# Reading an antibody interface with the SurA PpiC domain

Our starting design is an antibody Fv against the PpiC domain of the chaperone SurA from Cupriavidus metallidurans. Every structure and binding effect here is computed, not measured.

Target: PTEFNVAQILVRVPEDASDAQKAQLKTKAEGLLKQVQGGADFAELAKANSEAPEASQGGSLGFREIGRLPAVFANAVVDLQPGAVVPEVLESANGFHVVKLVS

Starting design: VH: QVQLQQSGAELVRPGTSVKVSCKASGYTFTNYYIEWIKQRPGQGLEWIGVINPGSGNANYNEKFRVKATLTADKSSSTAYMQLSSLTSDDSAVYFCAREDTTYWGQGTLVTVSA VL: DIVMTQAAPSVPVTPGESVSISCRSSKSINPNFFGNDLFWFLQRPGQSPQVLIYRASTLRSGVPDRFSGSGSGTAFTLRISRVEAEDVGVYYCMQDEALVLTFGSGTRLEIK

Modelled complex:
Amino acid sequence: PTEFNVAQILVRVPEDASDAQKAQLKTKAEGLLKQVQGGADFAELAKANSEAPEASQGGSLGFREIGRLPAVFANAVVDLQPGAVVPEVLESANGFHVVKLVS
Amino acid sequence: QVQLQQSGAELVRPGTSVKVSCKASGYTFTNYYIEWIKQRPGQGLEWIGVINPGSGNANYNEKFRVKATLTADKSSSTAYMQLSSLTSDDSAVYFCAREDTTYWGQGTLVTVSA
Amino acid sequence: DIVMTQAAPSVPVTPGESVSISCRSSKSINPNFFGNDLFWFLQRPGQSPQVLIYRASTLRSGVPDRFSGSGSGTAFTLRISRVEAEDVGVYYCMQDEALVLTFGSGTRLEIK
């Protein structure tokens, strides 16, 4: 398919975060990933935990062409099956992301 | 420690092509798109396009679709922009920037002169 | 396409005074996937643009706190308190919608 429905949970890392703060935030994101892998509802975790604008909508970014997704998302989801969660926390300049390919 | 190092200034003739490079260091090259921006002397900033260095896929500002070709070489962590069929309107400084736009190359001056 | 407008091409200022630089968009600006919507850049003569403000009001690390950003929707302002000689340059606003970058036309800050 030429479009992907991707959802995220963002744990934001402030630009001036110390190494210790960054490690704590990564651990938080990894904990959220483990909860999703254990069967927790992604949309509900996003509403409760995500610092991204789409948190109230369950983290959904809607359908987008692969070239309109951030590179780290695009690279992680291109070979994923619908419904799957990227099996590792993804890092960007804005923080740590738990990412699911909804469809 | 993130750095984008661009190739040096180019003096070229009309009708030829030029290839500008942008070598990335200090981060994982495939995790961020590379943006390309044009600035003519005394003028503002114009977005040319963007490339995913992992996949090689590029998207262009329609104004530059025929003029510019973006590529990337993962093994050298280097992005490239080729400008074809050069005219004096192509004389400008060209910048690369990382996807989050917080890191920019130093710029490459291209001068097209008969 | 979104158009970013900086109505003032230049603003003269006396050192120590405060100034504001305006930017308007033709449509409401939506945050990108990372929550970033509007950026402010300074380009000093002969240099690359540098980010001062992202997410409309968040200072980049290392930027003096006499710079501040505000606004939402279609109207945004960069404020510079107690302007110094090193602040000379051209200020650009920029929006990033789905990896399509659109810059304002620039406002040159000139010391009187």

Numbering runs sequentially along each chain. The heavy-chain loops meet target L69, A71, N75 and A93. Light-chain F33 and F34 lie against target P70, while light-chain Y54, R60 and S61 gather around target E15. Each trial modifies the incumbent, the best design so far.

## Trial 1

Q: Heavy-chain G54 has no stable contact; light-chain A98 touches target R68. What does G54Y+A98E do to predicted binding?

A: It strengthens binding, and this becomes the incumbent. The pose shifts, the tyrosine rests on target N75, and heavy-chain E35 forms a salt bridge with target R68. Light-chain E98 keeps only a backbone hydrogen bond to that arginine. Either replacement could be responsible.

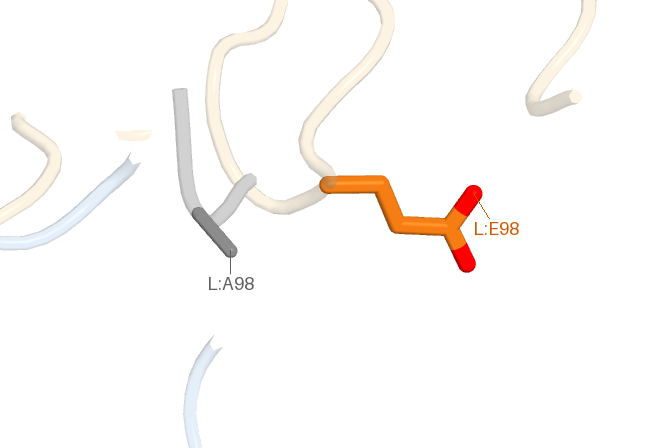
Light-chain A98E, old binder overlaid on the new pose: old side chains are gray, new ones orange and target residues blue, though none is near enough here. Only one of the repeated predictions is pictured each time, with dashes for its possible hydrogen bonds; the description keeps to bonds found in a majority of the models.

## Trial 2

Q: Light-chain R55 sits near like-charged target R12; light-chain L99 contacts target E65, G67 and R68. Is R55P+L99E predicted to bind worse than the incumbent?

A: No, they're comparable, and the incumbent stays. Proline removes the charge clash, and glutamate meets target R68 and L69 in a shifted pose. Gains and losses may cancel.

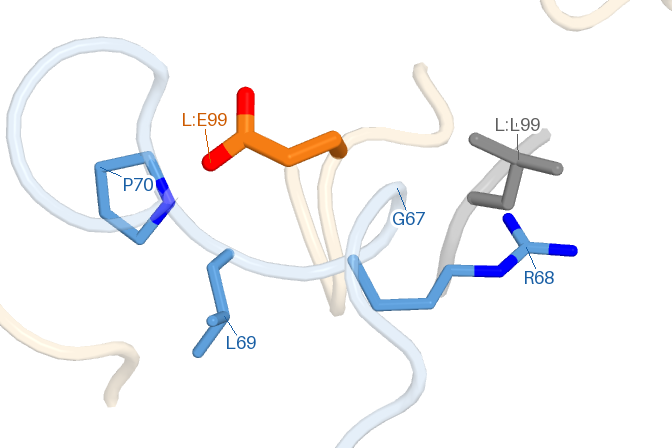
Light-chain L99E beside target G67 to P70, poses overlaid.

## Trial 3

Q: Heavy-chain Y32 grazes target A71 and A93; light-chain F33 contacts target L10, P53 and N94. With Y32K+F33L, would predicted binding get stronger?

A: No, it would weaken. Lysine grazes only target A71, and leucine trades target L10 for A52. Losing either ring could matter.

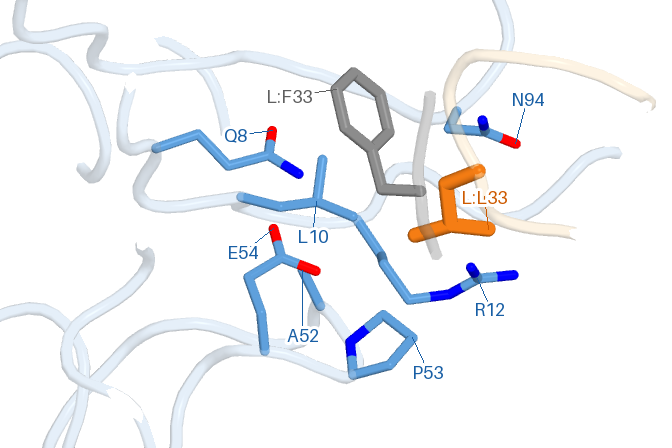
Light-chain F33L among target L10, A52, P53 and N94.

## Trial 4

Q: Heavy-chain Y32 skims target A71 and A93; heavy-chain E35 pairs with target R68. What does Y32R+E35Q do to modelled binding?

A: It weakens binding greatly. Arginine makes only glancing contacts, and neutral glutamine loses the salt bridge. Both make the binder more positive, which may be unwelcome near target R68.

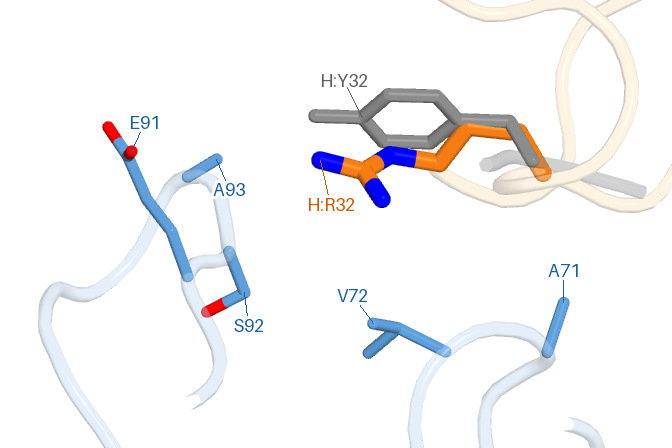
Heavy-chain Y32R near target A71, V72, E91 and A93.

## Trial 5

Q: Heavy-chain V50 brushes target R68; light-chain F33 contacts target L10, P53 and N94. Is V50A+F33S predicted to bind worse?

A: No, they're comparable, so neither is kept. Alanine loses contact, serine meets target E54, and the heavy-chain E35 salt bridge disappears. Apparently neither that bridge nor this ring is indispensable.

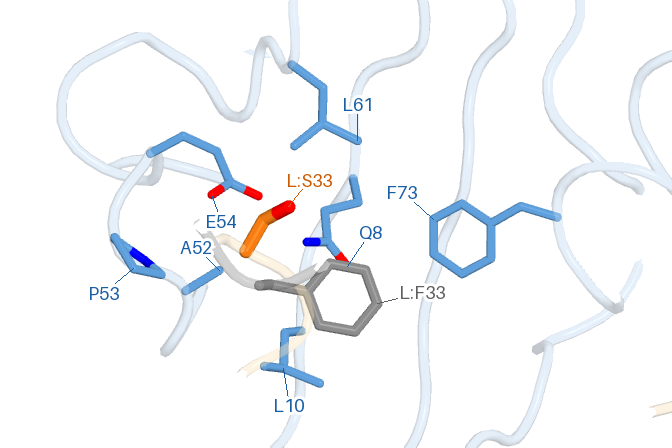
Light-chain F33S near target L10, P53 and E54.

## Trial 6

Q: Heavy-chain Y33 hydrogen-bonds to the target I66 backbone and lies against G67 and A71; heavy-chain Y54 covers target N75. Would Y33L+Y54V strengthen predicted binding?

A: No, it would weaken sharply. The complex cannot be placed reliably, so new contacts are unknown. Smaller aliphatic side chains plausibly cannot replace the tyrosines' broad faces and hydroxyls.

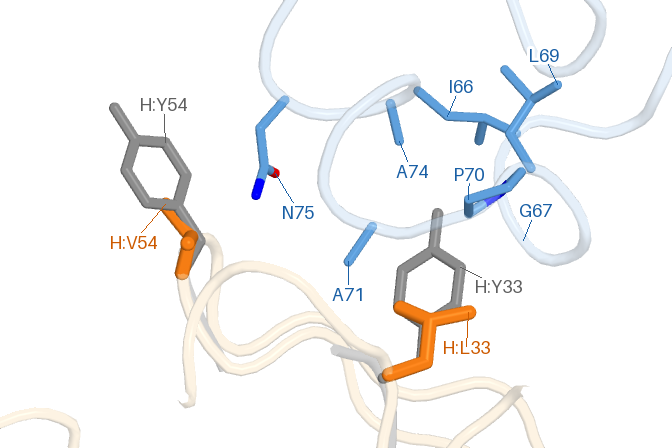
Heavy-chain Y33L+Y54V with target I66, G67, A71 and N75.

## Trial 7

Q: Heavy-chain N31 rests on target V72; heavy-chain Y32 grazes target A71 and A93. What does N31Q+Y32K do to computed binding?

A: It weakens binding. Glutamine still meets target V72 and lysine brushes A71, so contacts explain little. Yet all three variants with a positive charge at heavy-chain 32 fare worse, suggesting tyrosine suits it better.

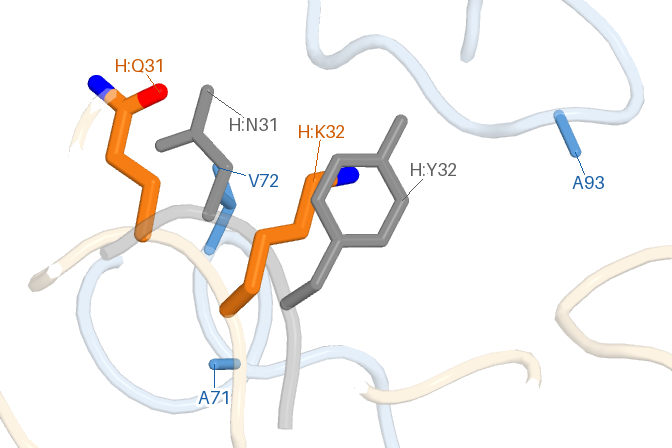
Heavy-chain N31Q+Y32K beside target A71, V72 and A93.

## Trial 8

Q: Heavy-chain T102 has no lasting contact; light-chain N32 touches target L61. Is T102R+N32E predicted to bind worse?

A: No, it's better, and becomes the incumbent. Arginine forms a salt bridge with target E15 and a hydrogen bond with N94, while glutamate merely brushes target Q57. Arginine's reach and charge are the likelier cause, though the replacements come together.

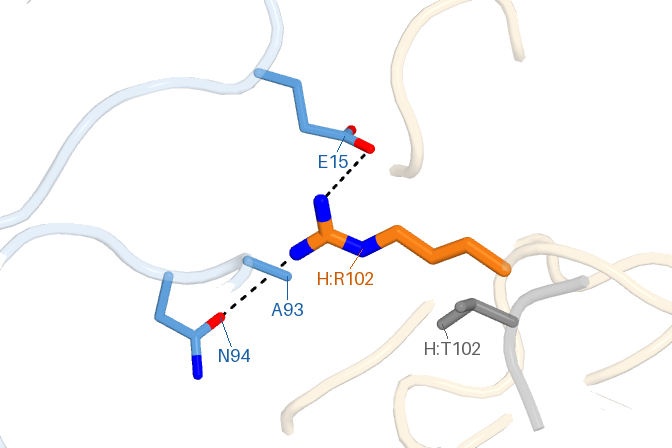
Heavy-chain T102R with target E15, A93 and N94.

## Trial 9

Q: Heavy-chain Y54 covers target N75; light-chain L99 contacts target E65 and R68. With Y54I+L99Y, would predicted binding get stronger?

A: No, it would stay about the same, and the incumbent remains. Isoleucine still covers target N75; tyrosine lies along target R68 to P70. Light-chain E98 takes over the salt bridge to target R68 from heavy-chain E35, perhaps compensating.

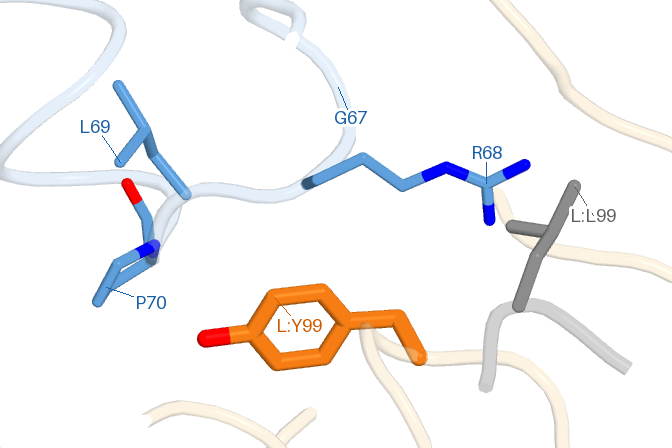
Light-chain L99Y beside target G67 to P70, poses overlaid.

## Trial 10

Q: Heavy-chain E99 hydrogen-bonds to the target A71 backbone; light-chain F33 now touches target Q57. What does E99R+F33W do to predicted binding?

A: It weakens binding. Tryptophan finds target P70, but arginine gives up the hydrogen bond and sits near target R68. Repulsion is a plausible cause.

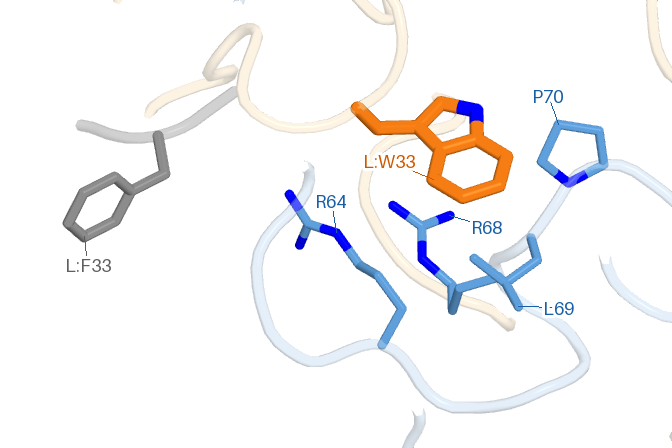
Light-chain F33W near target R64, R68 and P70, poses overlaid.

## Trial 11

Q: Heavy-chain N59 skims target I66 and G67; light-chain L101 leans on target R68. Is N59K+L101F predicted to bind worse?

A: Yes, worse. Neither new residue holds a contact, and the heavy-chain E35 salt bridge goes. Added charge or bulk may disturb the fit around target R68.

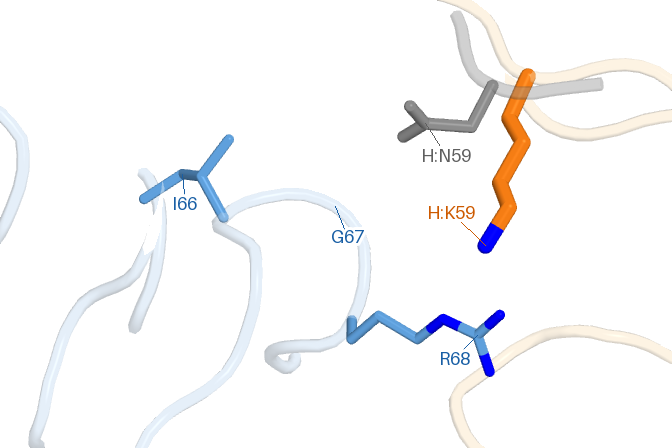
Heavy-chain N59K near target I66, G67 and R68.

## Trial 12

Q: Heavy-chain E99 bonds to target A71; light-chain L101 touches target R68. Would E99R+L101N strengthen modelled binding?

A: No, it would weaken. The pose shifts, asparagine loses contact, and arginine again approaches target R68. That supports the repulsion reading without isolating it.

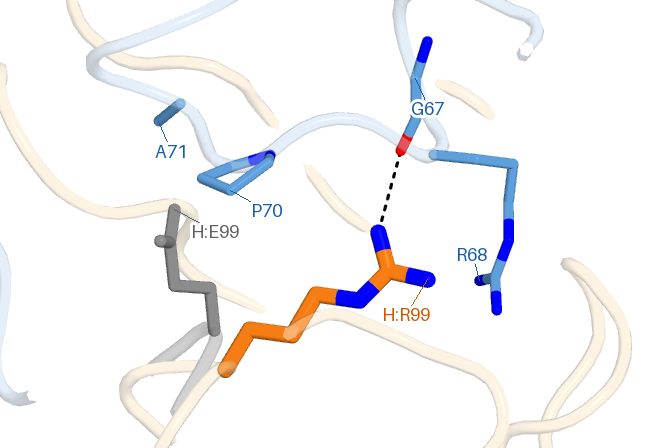
Heavy-chain E99R with target R68, P70 and A71.

## Trial 13

Q: The heavy-chain T30 backbone hydrogen-bonds to target N75; light-chain R55 neighbors target R12. What does T30L+R55K do to predicted binding?

A: It weakens binding. Lysine escapes the charge clash, but leucine only grazes target N75, and heavy-chain R102 loses its salt bridge to target E15. Those losses may outweigh the relief.

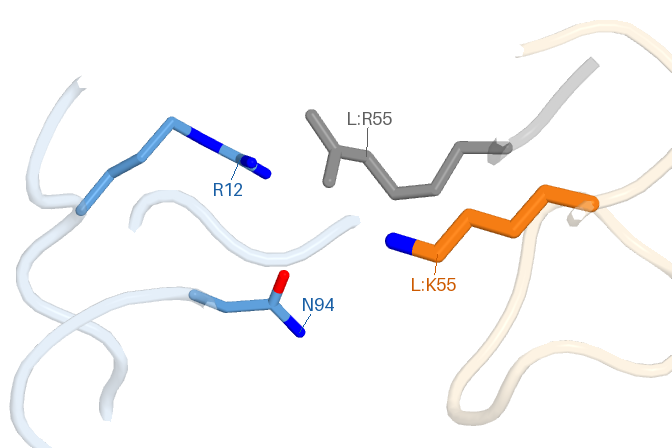
Light-chain R55K near target R12 and N94.

## Trial 14

Q: Heavy-chain N59 skims target I66 and G67; light-chain S61 touches target E15, with a backbone hydrogen bond. Is N59Q+S61I predicted to bind worse?

A: No, it's better, and takes over as incumbent. Glutamine, one carbon longer, hydrogen-bonds to target E65 and the G67 backbone. Isoleucine keeps serine's contacts and adds target D16. Extra reach may help at either site.

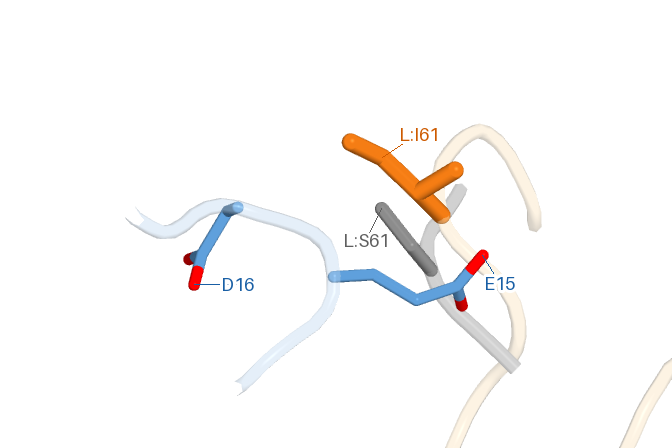
Light-chain S61I beside target E15 and D16.

## Trial 15

Q: Heavy-chain Y33 hydrogen-bonds to the target backbone at I66 and L69; heavy-chain R102 engages target E15, A93 and N94. With Y33T+R102H, would predicted binding get stronger?

A: No, it would weaken. Threonine touches only target A71, and histidine scarcely reaches target E15. Both seem too short, and histidine is mostly uncharged.

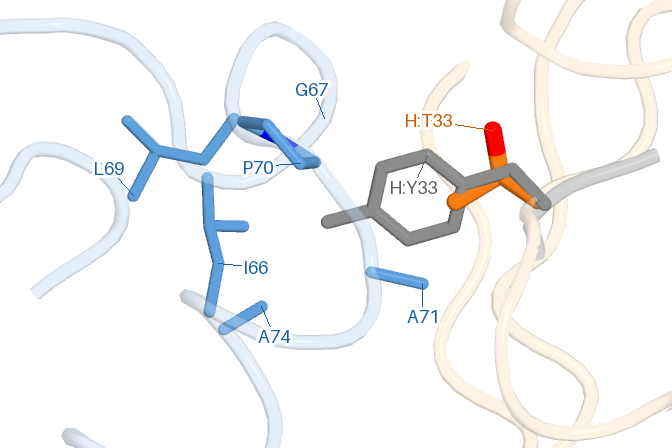
Heavy-chain Y33T among target I66, L69, P70 and A71.

## Trial 16

Q: Light-chain N30 has no stable contact; light-chain F34 nestles against target Q8, L61, P70 and F73. What does N30L+F34L do to computed binding?

A: Nothing notable; binding holds steady and the incumbent stays. Light-chain L30 finds no partner, while light-chain L34 covers target L61, L69, P70 and F73. A nonaromatic hydrophobic residue apparently suffices.

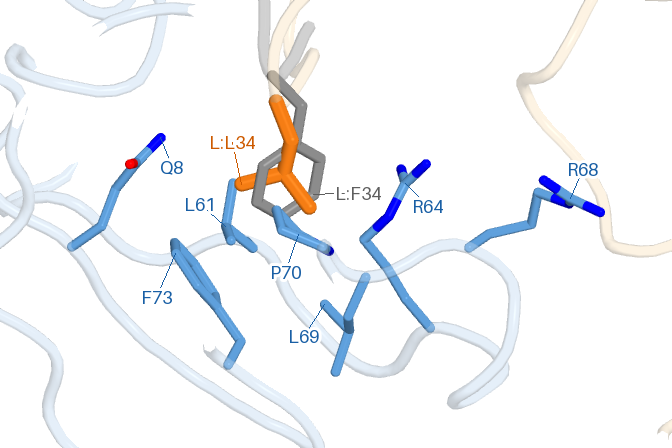
Light-chain F34L among target L61, L69, P70 and F73.

## Trial 17

Q: Heavy-chain R102 engages target E15, A93 and N94; light-chain N30 has no regular partner. Is R102Q+N30K predicted to bind worse?

A: Yes, worse. Neither new residue holds a contact. Losing arginine's salt bridge and hydrogen bonds is the likelier cause, consistent with trials 8 and 15.

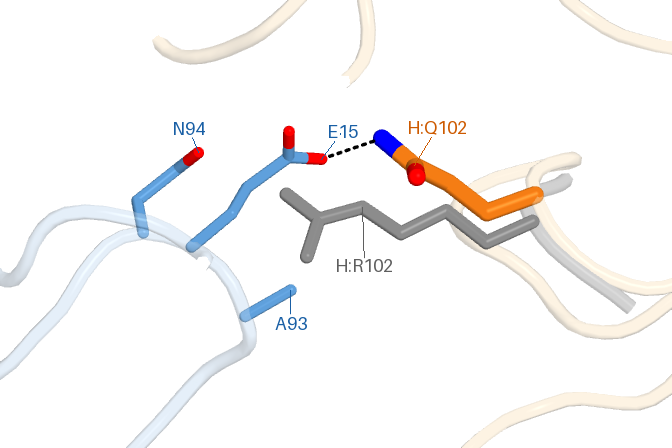
Heavy-chain R102Q near target E15, A93 and N94.

## What this target wants

The best design comes from trial 14 and carries heavy-chain G54Y+N59Q+T102R and light-chain N32E+S61I+A98E. It is predicted to bind far better than the start, with a confidently modelled interface.

Final design: VH: QVQLQQSGAELVRPGTSVKVSCKASGYTFTNYYIEWIKQRPGQGLEWIGVINPYSGNAQYNEKFRVKATLTADKSSSTAYMQLSSLTSDDSAVYFCAREDTRYWGQGTLVTVSA VL: DIVMTQAAPSVPVTPGESVSISCRSSKSINPEFFGNDLFWFLQRPGQSPQVLIYRASTLRIGVPDRFSGSGSGTAFTLRISRVEAEDVGVYYCMQDEELVLTFGSGTRLEIK

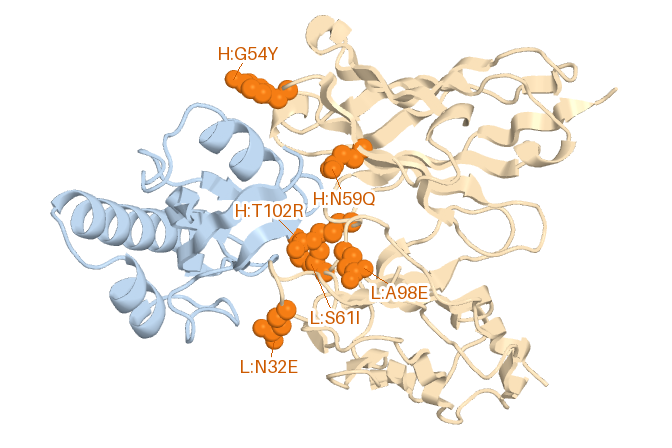
The final complex, target pale blue and binder pale orange, with replaced side chains as orange spheres.

Because replacements come in pairs, single-position lessons are inferences. The predictions favor a long, positive arginine at heavy-chain 102, joining light-chain Y54, R60 and I61 around target E15. Along target I66 to A71, they favor tyrosine at heavy-chain 33 for packing and backbone hydrogen bonds. Near target R68, they favor acidic residues at heavy-chain 35 and 99 and leucine at light-chain 101. Glutamine at heavy-chain 59 appears to extend the hydrogen bonding to target E65.

There is latitude elsewhere: heavy-chain 54 accepts tyrosine or isoleucine, and light-chain 34 phenylalanine or leucine. The predictions argue against positive charge at heavy-chain 32, 59 or 99, and against shortening heavy-chain Y33 or R102.